The target is the ABC-2 type transport system ATP-binding protein from Dielma fastidiosa.

Target sequence: MLELNNISFTYTDEPFIENLSLMLDTNAPCILLSGKNGSGKTTLLNLMCELLPAYDGSIERHGMSIGYLPYQDCLIKDVSVLDNFRFYNRIFNDQDLELNDSFYNQLLQIFSIDYQHKKVKQCSSGEQKKCAIVCLLLSKADLLIFDEPFNALDFQSVLGFLRLIKEMKQEHLFLITTHTMDVIGKIADRLLIMEHGSLKADILGRKEIEAYLNDQYYAEIKTI

Starting minibinder sequence: MFEALKELLEEFSDEFGDDDTDSLRNIFEEAMGHFSVKKENNFEDVLERFSDGIDYLKKLMKR

Modelled complex:
Amino acid sequence: MLELNNISFTYTDEPFIENLSLMLDTNAPCILLSGKNGSGKTTLLNLMCELLPAYDGSIERHGMSIGYLPYQDCLIKDVSVLDNFRFYNRIFNDQDLELNDSFYNQLLQIFSIDYQHKKVKQCSSGEQKKCAIVCLLLSKADLLIFDEPFNALDFQSVLGFLRLIKEMKQEHLFLITTHTMDVIGKIADRLLIMEHGSLKADILGRKEIEAYLNDQYYAEIKTI
Amino acid sequence: MFEALKELLEEFSDEFGDDDTDSLRNIFEEAMGHFSVKKENNFEDVLERFSDGIDYLKKLMKR
Repeated sequence: MLELNNISFTYTDEPFIENLSLMLDTNAPCILLSGKNGSGKTTLLNLMCELLPAYDGSIERHGMSIGYLPYQDCLIKDVSVLDNFRFYNRIFNDQDLELNDSFYNQLLQIFSIDYQHKKVKQCSSGEQKKCAIVCLLLSKADLLIFDEPFNALDFQSVLGFLRLIKEMKQEHLFLITTHTMDVIGKIADRLLIMEHGSLKADILGRKEIEAYLNDQYYAEIKTI
Repeated sequence: MFEALKELLEEFSDEFGDDDTDSLRNIFEEAMGHFSVKKENNFEDVLERFSDGIDYLKKLMKR
């Protein structure tokens, strides 16, 4: 599990996140993190990954590995897609990637990747996004964090990814940010809502999440 | 960042462009987070894996 105990953080003289506590565990393995831009989502992800230092509180990983796909691209552009898959596998798994590996080939099928011999710089933004997601999934981290992973993905790739998450959450934790709430809400076990650097809501259970998302839909329709 | 990482990125930058060096730095930061390199021992392990991976990339680029 991952425990954040009264963490606080600031970019400036004024606190940005104050006394935030959060625990991620296997009881709710697929976690959706929501909030408006500027609410602190990416800051919270960076704190969880220890890429930003909290000035107070503690973060306890309990030996859990963490894989994080930030919003920024993390692919070597002048080599092939396959070369990036091999590089990531060597970094994160200390192994050569076997081309007959069943998990690897499942990922190629899910994301419809048949361009793995192309240089990354020759791929579209959507093709590159799928490759970045595959790279992170190949890491097989205990906690997999995806910051806006569905942008630039076609609908079939989104569906394939959701099916994969449903399968993998048996042995992995997922923490996902997205603006595409209606699709992920069908498989999410927990919904976290950030507002102004704090957790406004923490909703457990698929039925409870669906009810919340339906209420948001009604609220948005009223503003029309 | 340790001097060894700076030397590794400079060597990579000499053979690959600035964009790929930036991507490599981002991957290193991801690896540091993945292995929780806050503890001193983990940094050496991540650096070694990274150095080995860069040597692998160099071999691929030469083919």

All structures and binding outcomes here are computed predictions, not measurements.

## Step 1

Rate the binder substitutions R49V/F50K: do they help, hurt, or make no difference?

Prediction: They hurt badly. In the starting design, binder Arg49 in helix 3 hydrogen-bonds to the backbone of target Ile91 and touches Asp94, while binder Phe50 rests against target Phe87 and Ile91. Valine cannot make that side-chain bond, and lysine brings charge to a hydrophobic patch, so either could be responsible. The variant cannot be placed reliably, and the starting design remains the current lead.

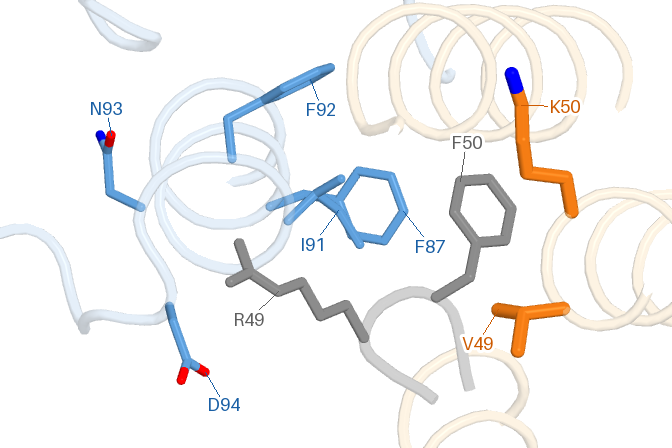
R49V/F50K laid onto the earlier pose, with old side chains gray, new ones orange and target residues, including Phe87, Ile91 and Asp94, blue. Here and below, any dashes link polar atoms that lie close in one sampled model; the text follows the consensus of the predictions, so the two can differ.

## Step 2

Judge the I27L/H34L/F50R/L60I variant: does binding to the target drop?

Prediction: Yes, steeply. In the current lead's helix 2, Ile27 nestles among target Cys74, Ile76, Phe87 and Tyr88, and binder His34 lies against target Ser65, Ile66, Phe92 and Ala141. Binder Leu60 touches target Asp83. Reshaping these contacts while putting a charge at position 50 may spoil the fit, but no dependable pose shows which change matters. The variant is discarded.

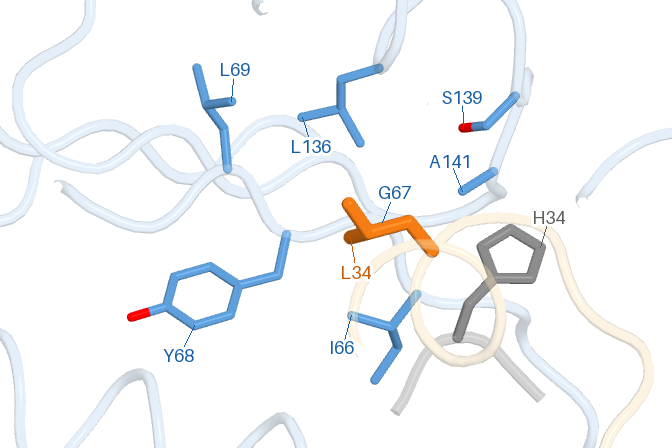
H34L laid onto the earlier pose, near target Ile66, Tyr68 and Ala141.

## Step 3

Will the target be bound less tightly after E30R/G33A/F50L/L57H?

Prediction: Yes, far less tightly, so the current lead stands. Its Glu30 touches target Phe92, its Gly33 backbone bonds to target Arg61, and its Phe50 and Leu57 both meet target Phe87. A smaller residue at 50 and a more polar one at 57 plausibly weaken that hydrophobic cover, although the variant's placement is too uncertain to tell.

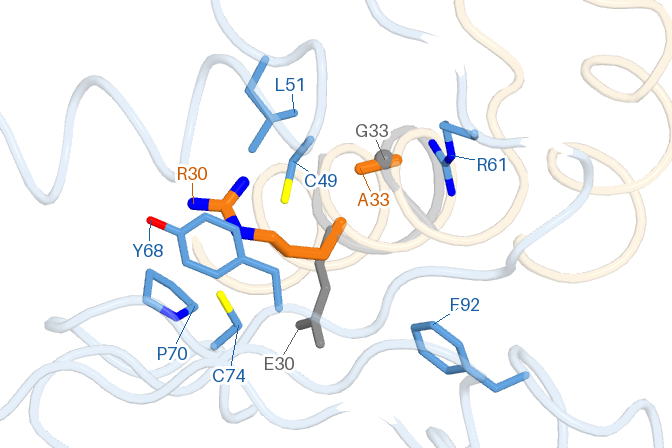
E30R/G33A with target Cys49, Arg61, Tyr68 and Phe92.

## Step 4

Is S23N helpful, harmful, or neutral?

Prediction: Very harmful, and it is not kept. Binder Ser23, in helix 2, hydrogen-bonds to the backbone of target Leu75. Asparagine preserves this bond and adds contact with target Cys74. Farther along, however, binder His34 loses its backbone bond to target Arg61 and its contact with Ser65, and binder Ser36 stops leaning on Arg61. In this design, the larger side chain may shift the helix enough to loosen its far end.

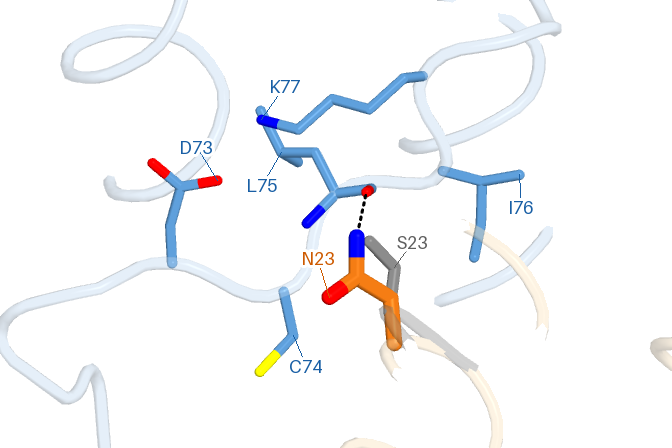
S23N beside target Cys74, Leu75 and Ile76.

## Step 5

Consider E29Q/A31R/K38I/Y56F: does binding fall?

Prediction: Yes, sharply. Binder Glu29 and Lys38 only graze the target, whereas binder Ala31 sits against target Phe92 and binder Tyr56 against target Arg86 and Arg90. A long, charged arginine in alanine's small space is a reasonable suspect, but it is not tested alone and no trustworthy pose emerges. The current lead is unchanged.

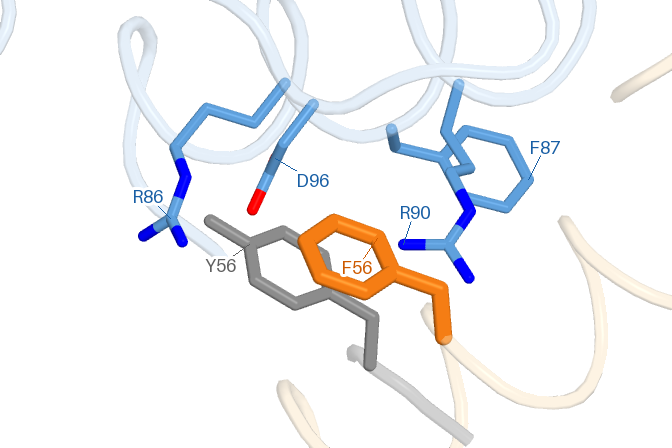
Y56F with target Arg86, Phe87 and Arg90.

## Step 6

Is the target held less tightly after D20E/F50L?

Prediction: Yes, much less tightly, and the pair is dropped. Binder Asp20, early in helix 2, touches target Ile76 and Asp78 and bonds to the backbone of Lys77. Glutamate lengthens that side chain, while leucine removes the aromatic ring at binder position 50. The new contacts are uncertain, but the recurrence of F50L in a large loss casts suspicion on it.

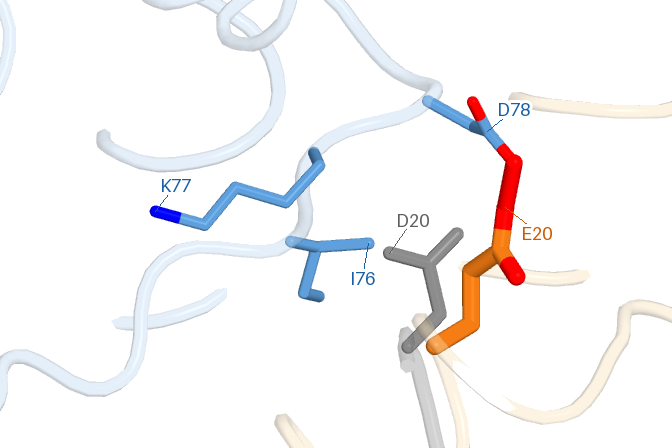
D20E beside target Ile76, Lys77 and Asp78.

## Step 7

Rate D20N/L24W/L57N/L60Y: a gain, a loss, or neither?

Prediction: A large loss. Binder Leu24 and Leu57 both contact target Phe87, flanked by binder Asp20 at target Ile76 and binder Leu60 at target Asp83. Tryptophan and tyrosine may crowd this face, while the asparagines remove a charge at 20 and a hydrophobic side chain at 57. No convincing pose separates these effects, and the current lead stays.

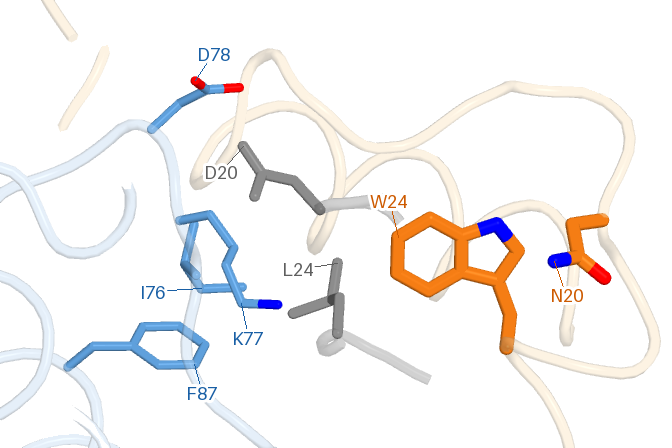
D20N/L24W laid onto the earlier pose, near target Ile76, Asp78 and Phe87.

## Step 8

Judge F50T/G53R: does binding weaken?

Prediction: Yes, greatly, so neither substitution is retained. Binder Gly53 just brushes target Phe87 and Ile91, which binder Phe50 covers from one helical turn away. Threonine offers much less hydrophobic surface, and arginine adds bulk and positive charge near target Arg90. Both explanations are inferences, since the variant has no well-defined placement.

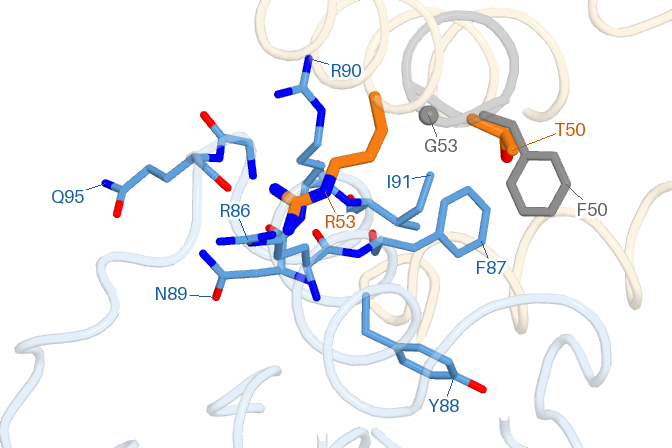
F50T/G53R laid onto the earlier pose, near target Phe87, Arg90 and Ile91.

## Step 9

Will A31G/Y56D loosen the hold on the target?

Prediction: Yes, by a wide margin. Glycine removes the binder methyl group facing target Phe92 and tends to destabilize helices. Aspartate might seem suited to target Arg86 and Arg90, but it gives up the broad ring that binder Tyr56 lays against them. Without a reliable pose, the cause stays open. The starting design is still the current lead.

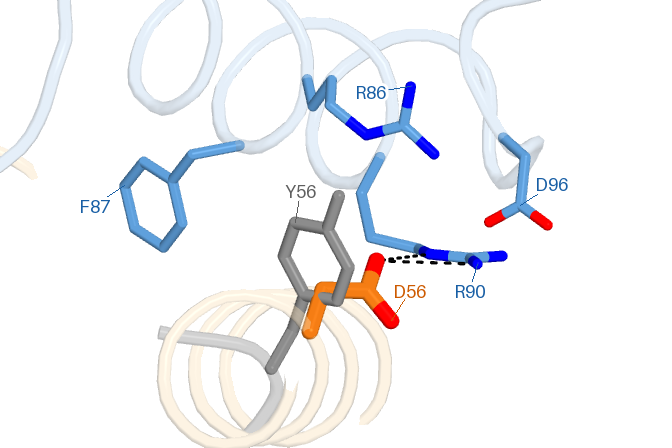
Y56D with target Arg86, Phe87 and Arg90.

## Step 10

Does G33A help, hurt, or leave binding alone?

Prediction: It helps. Binder Ala33 keeps the backbone bond to target Arg61 and gains contact with Cys49. Elsewhere, binder Glu29 settles against target Leu51, while the contacts of binder Phe50 with target Phe87 and binder Met61 with target Val79 lapse. The added methyl probably fills a small gap and may steady helix 2. This variant becomes the current lead.

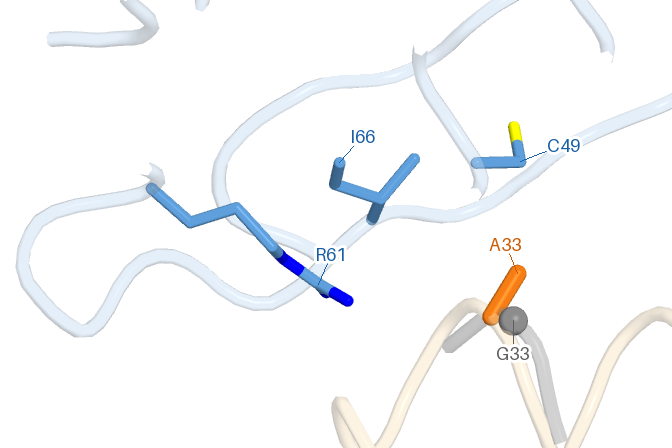
G33A with target Cys49, Arg61 and Ile66.

## Step 11

Assess E30L/S36N: does binding drop?

Prediction: No, it climbs. In the current lead, Glu30 touches target Cys74 and hydrogen-bonds to Tyr88. Leucine instead lies against target Tyr68 and Pro70, whose rings plausibly suit a nonpolar neighbor. In the binder's loop, Asn36 keeps serine's bond to target Arg61. Among other shifts, binder Lys39 gains a salt bridge with target Glu50 and binder Phe50 regains target Phe87. Both substitutions carry forward, their separate contributions unknown.

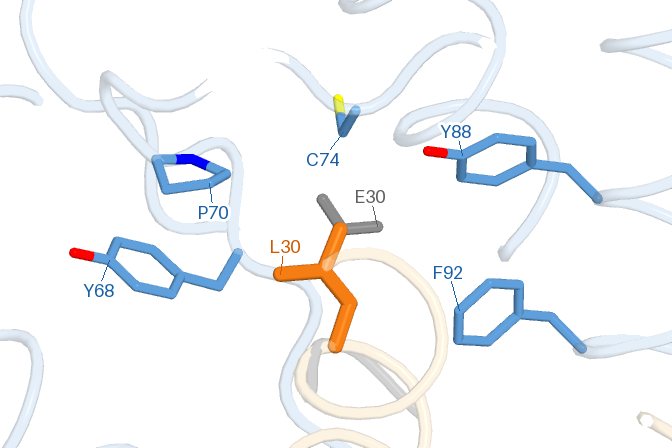
E30L among target Tyr68, Pro70, Cys74 and Tyr88.

## Step 12

Will the target be bound less tightly after D20E/I27V?

Prediction: No, about equally tightly. Binder Glu20 bonds to the backbones of both target Lys77 and Asp78, where aspartate bonds only to the first. The shorter binder Val27 loses target Ile76 but retains Cys74, Phe87 and Tyr88. A polar gain may offset a packing loss, and the current lead is kept.

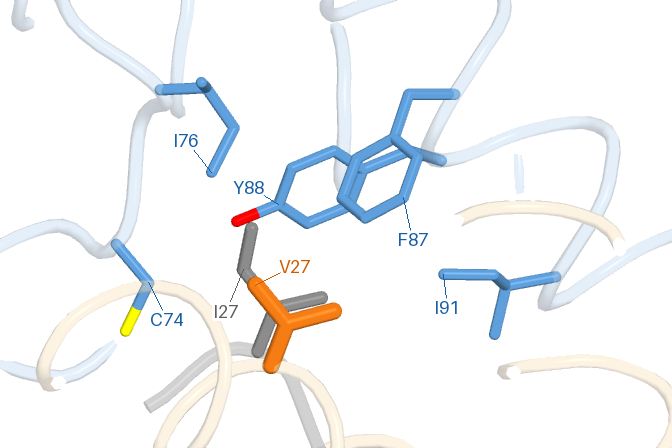
I27V among target Cys74, Ile76, Phe87 and Tyr88.

## Step 13

Rate A33G/N36Q/K38M/G53N: helpful, harmful, or neutral?

Prediction: Roughly neutral, so none is adopted. Binder Gly33 gives up target Cys49 and Leu51, and binder Met38 loses lysine's bond to the backbone of target Glu50. Binder Gln36 moves its hydrogen bond from target Arg61 to Glu50. Meanwhile, binder Asn53 reaches target Phe87 and Ile91 and bonds to Arg90, which may compensate for the losses.

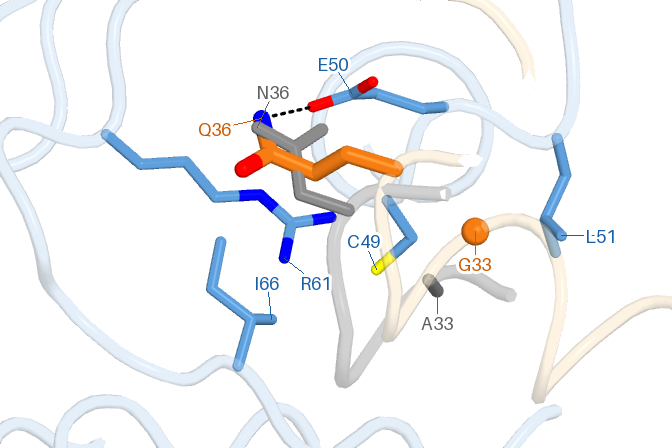
A33G/N36Q with target Cys49, Glu50, Leu51 and Arg61.

## Step 14

Judge F2R/Y56F/L60A/M61V: does binding decline?

Prediction: No, it rises. Binder Phe56 keeps tyrosine's contacts with target Arg86 and Arg90 and adds Asp83 and Phe87. Binder Ala60 and Val61 still meet target Asp83 and Val79, respectively, while position 2 makes no lasting contact before or after. Trimming helix 3 may allow closer seating, since binder Phe12 and Phe16 now reach target Ile76, though binder Leu24 loses it. All four substitutions enter the current lead, with none individually credited.

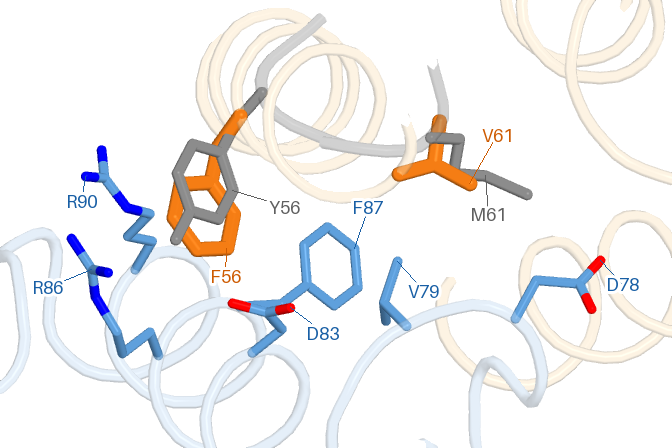
Y56F/M61V with target Val79, Asp83, Arg86, Phe87 and Arg90.

## Step 15

Is the target held less tightly after E29Y?

Prediction: No, about as tightly as before. Binder Glu29, in helix 2, only skims target Leu51, and tyrosine does the same. The position seems too peripheral for a ring to add much, and the current lead keeps glutamate.

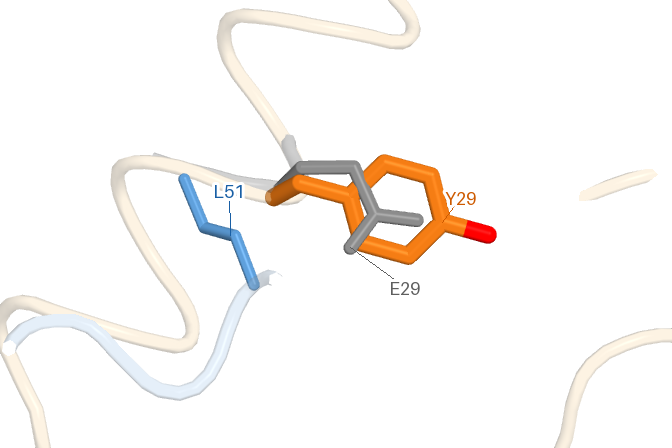
E29Y beside target Leu51.

## Step 16

Rate S23N on the current lead: does it help, hurt, or do neither?

Prediction: Neither, so serine stays. Binder Asn23 preserves the bond to the backbone of target Leu75 and adds packing against Cys74 and Leu75. The distant losses of step 4 do not recur, perhaps because the intervening substitutions secure the far end of helix 2. A substitution's effect can depend on the surrounding sequence.

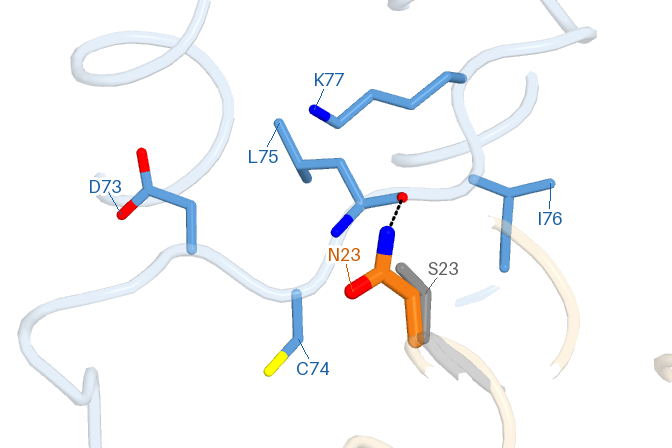
S23N beside target Cys74, Leu75 and Ile76.

## Step 17

Consider L24I/I27V: does binding drop?

Prediction: Yes, it drops. Binder Ile24 keeps target Phe87 and picks up Ile76, but binder Val27 loses both Cys74 and Ile76. Binder Phe12 and Phe16 also leave Ile76, and binder Val61 leaves target Val79. Since Val27 is tolerated in step 12, the cost may come from Ile24, the pairing, or the changed background. The pair is rejected.

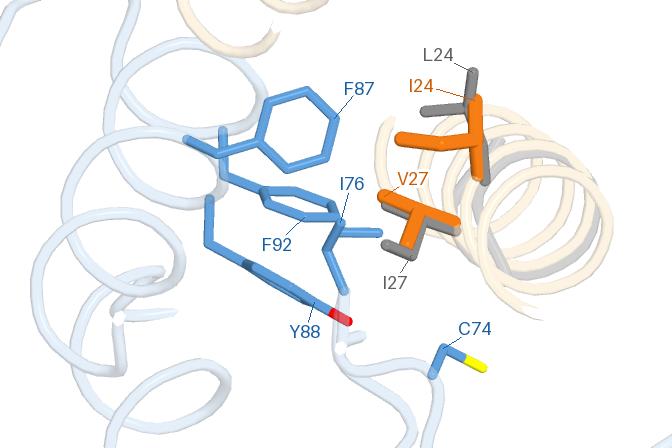
L24I/I27V among target Cys74, Ile76, Phe87 and Tyr88.

## The resulting design

The best design is the current lead from step 14. It carries F2R/E30L/G33A/S36N/Y56F/L60A/M61V and is predicted to bind far better than the start, with a confidently modelled interface.

Final sequence: MREALKELLEEFSDEFGDDDTDSLRNIFELAMAHFNVKKENNFEDVLERFSDGIDFLKKAVKR

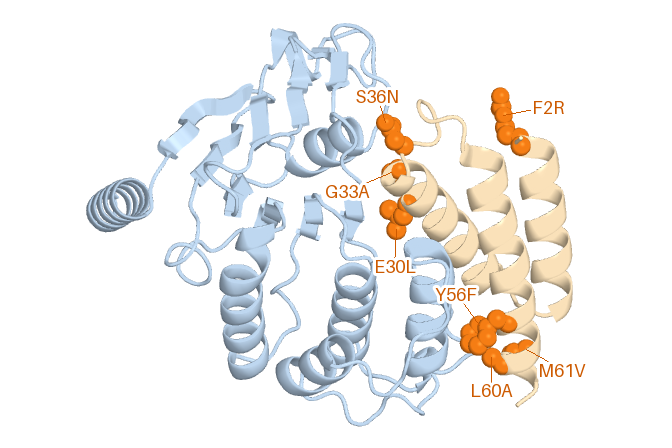
The final complex, with the target pale blue, the binder pale orange and side chains that differ from the start as orange spheres.

The predictions favor a hydrophobic binder face, built from Leu24, Ile27, Ala31, Phe35, Phe50 and Leu57, over target Phe87, Tyr88, Ile91 and Phe92, with binder Phe12 and Phe16 covering target Ile76. Alanine at binder position 33, against target Cys49, is the only gain shown by a lone substitution. Leucine at 30, asparagine at 36, phenylalanine at 56 and smaller residues at 60 and 61 are favored as parts of combinations.

Around this face, the modelled binder hydrogen-bonds to the target's backbone: Asp20 to target Lys77 and Asp78, Ser23 to target Leu75, Arg49 to target Ile91, and the His34 backbone to target Ile66. Polar side chains therefore appear to suit positions 20, 23 and 49, while position 29 accepts either glutamate or tyrosine.

The predictions argue for keeping binder Phe50, since every variant replacing it fares far worse, although it is never changed alone. With similar caution, they discourage arginine or glycine at 31, aspartate at 56, polar residues at 57, and reshaping Leu24 and Ile27 together.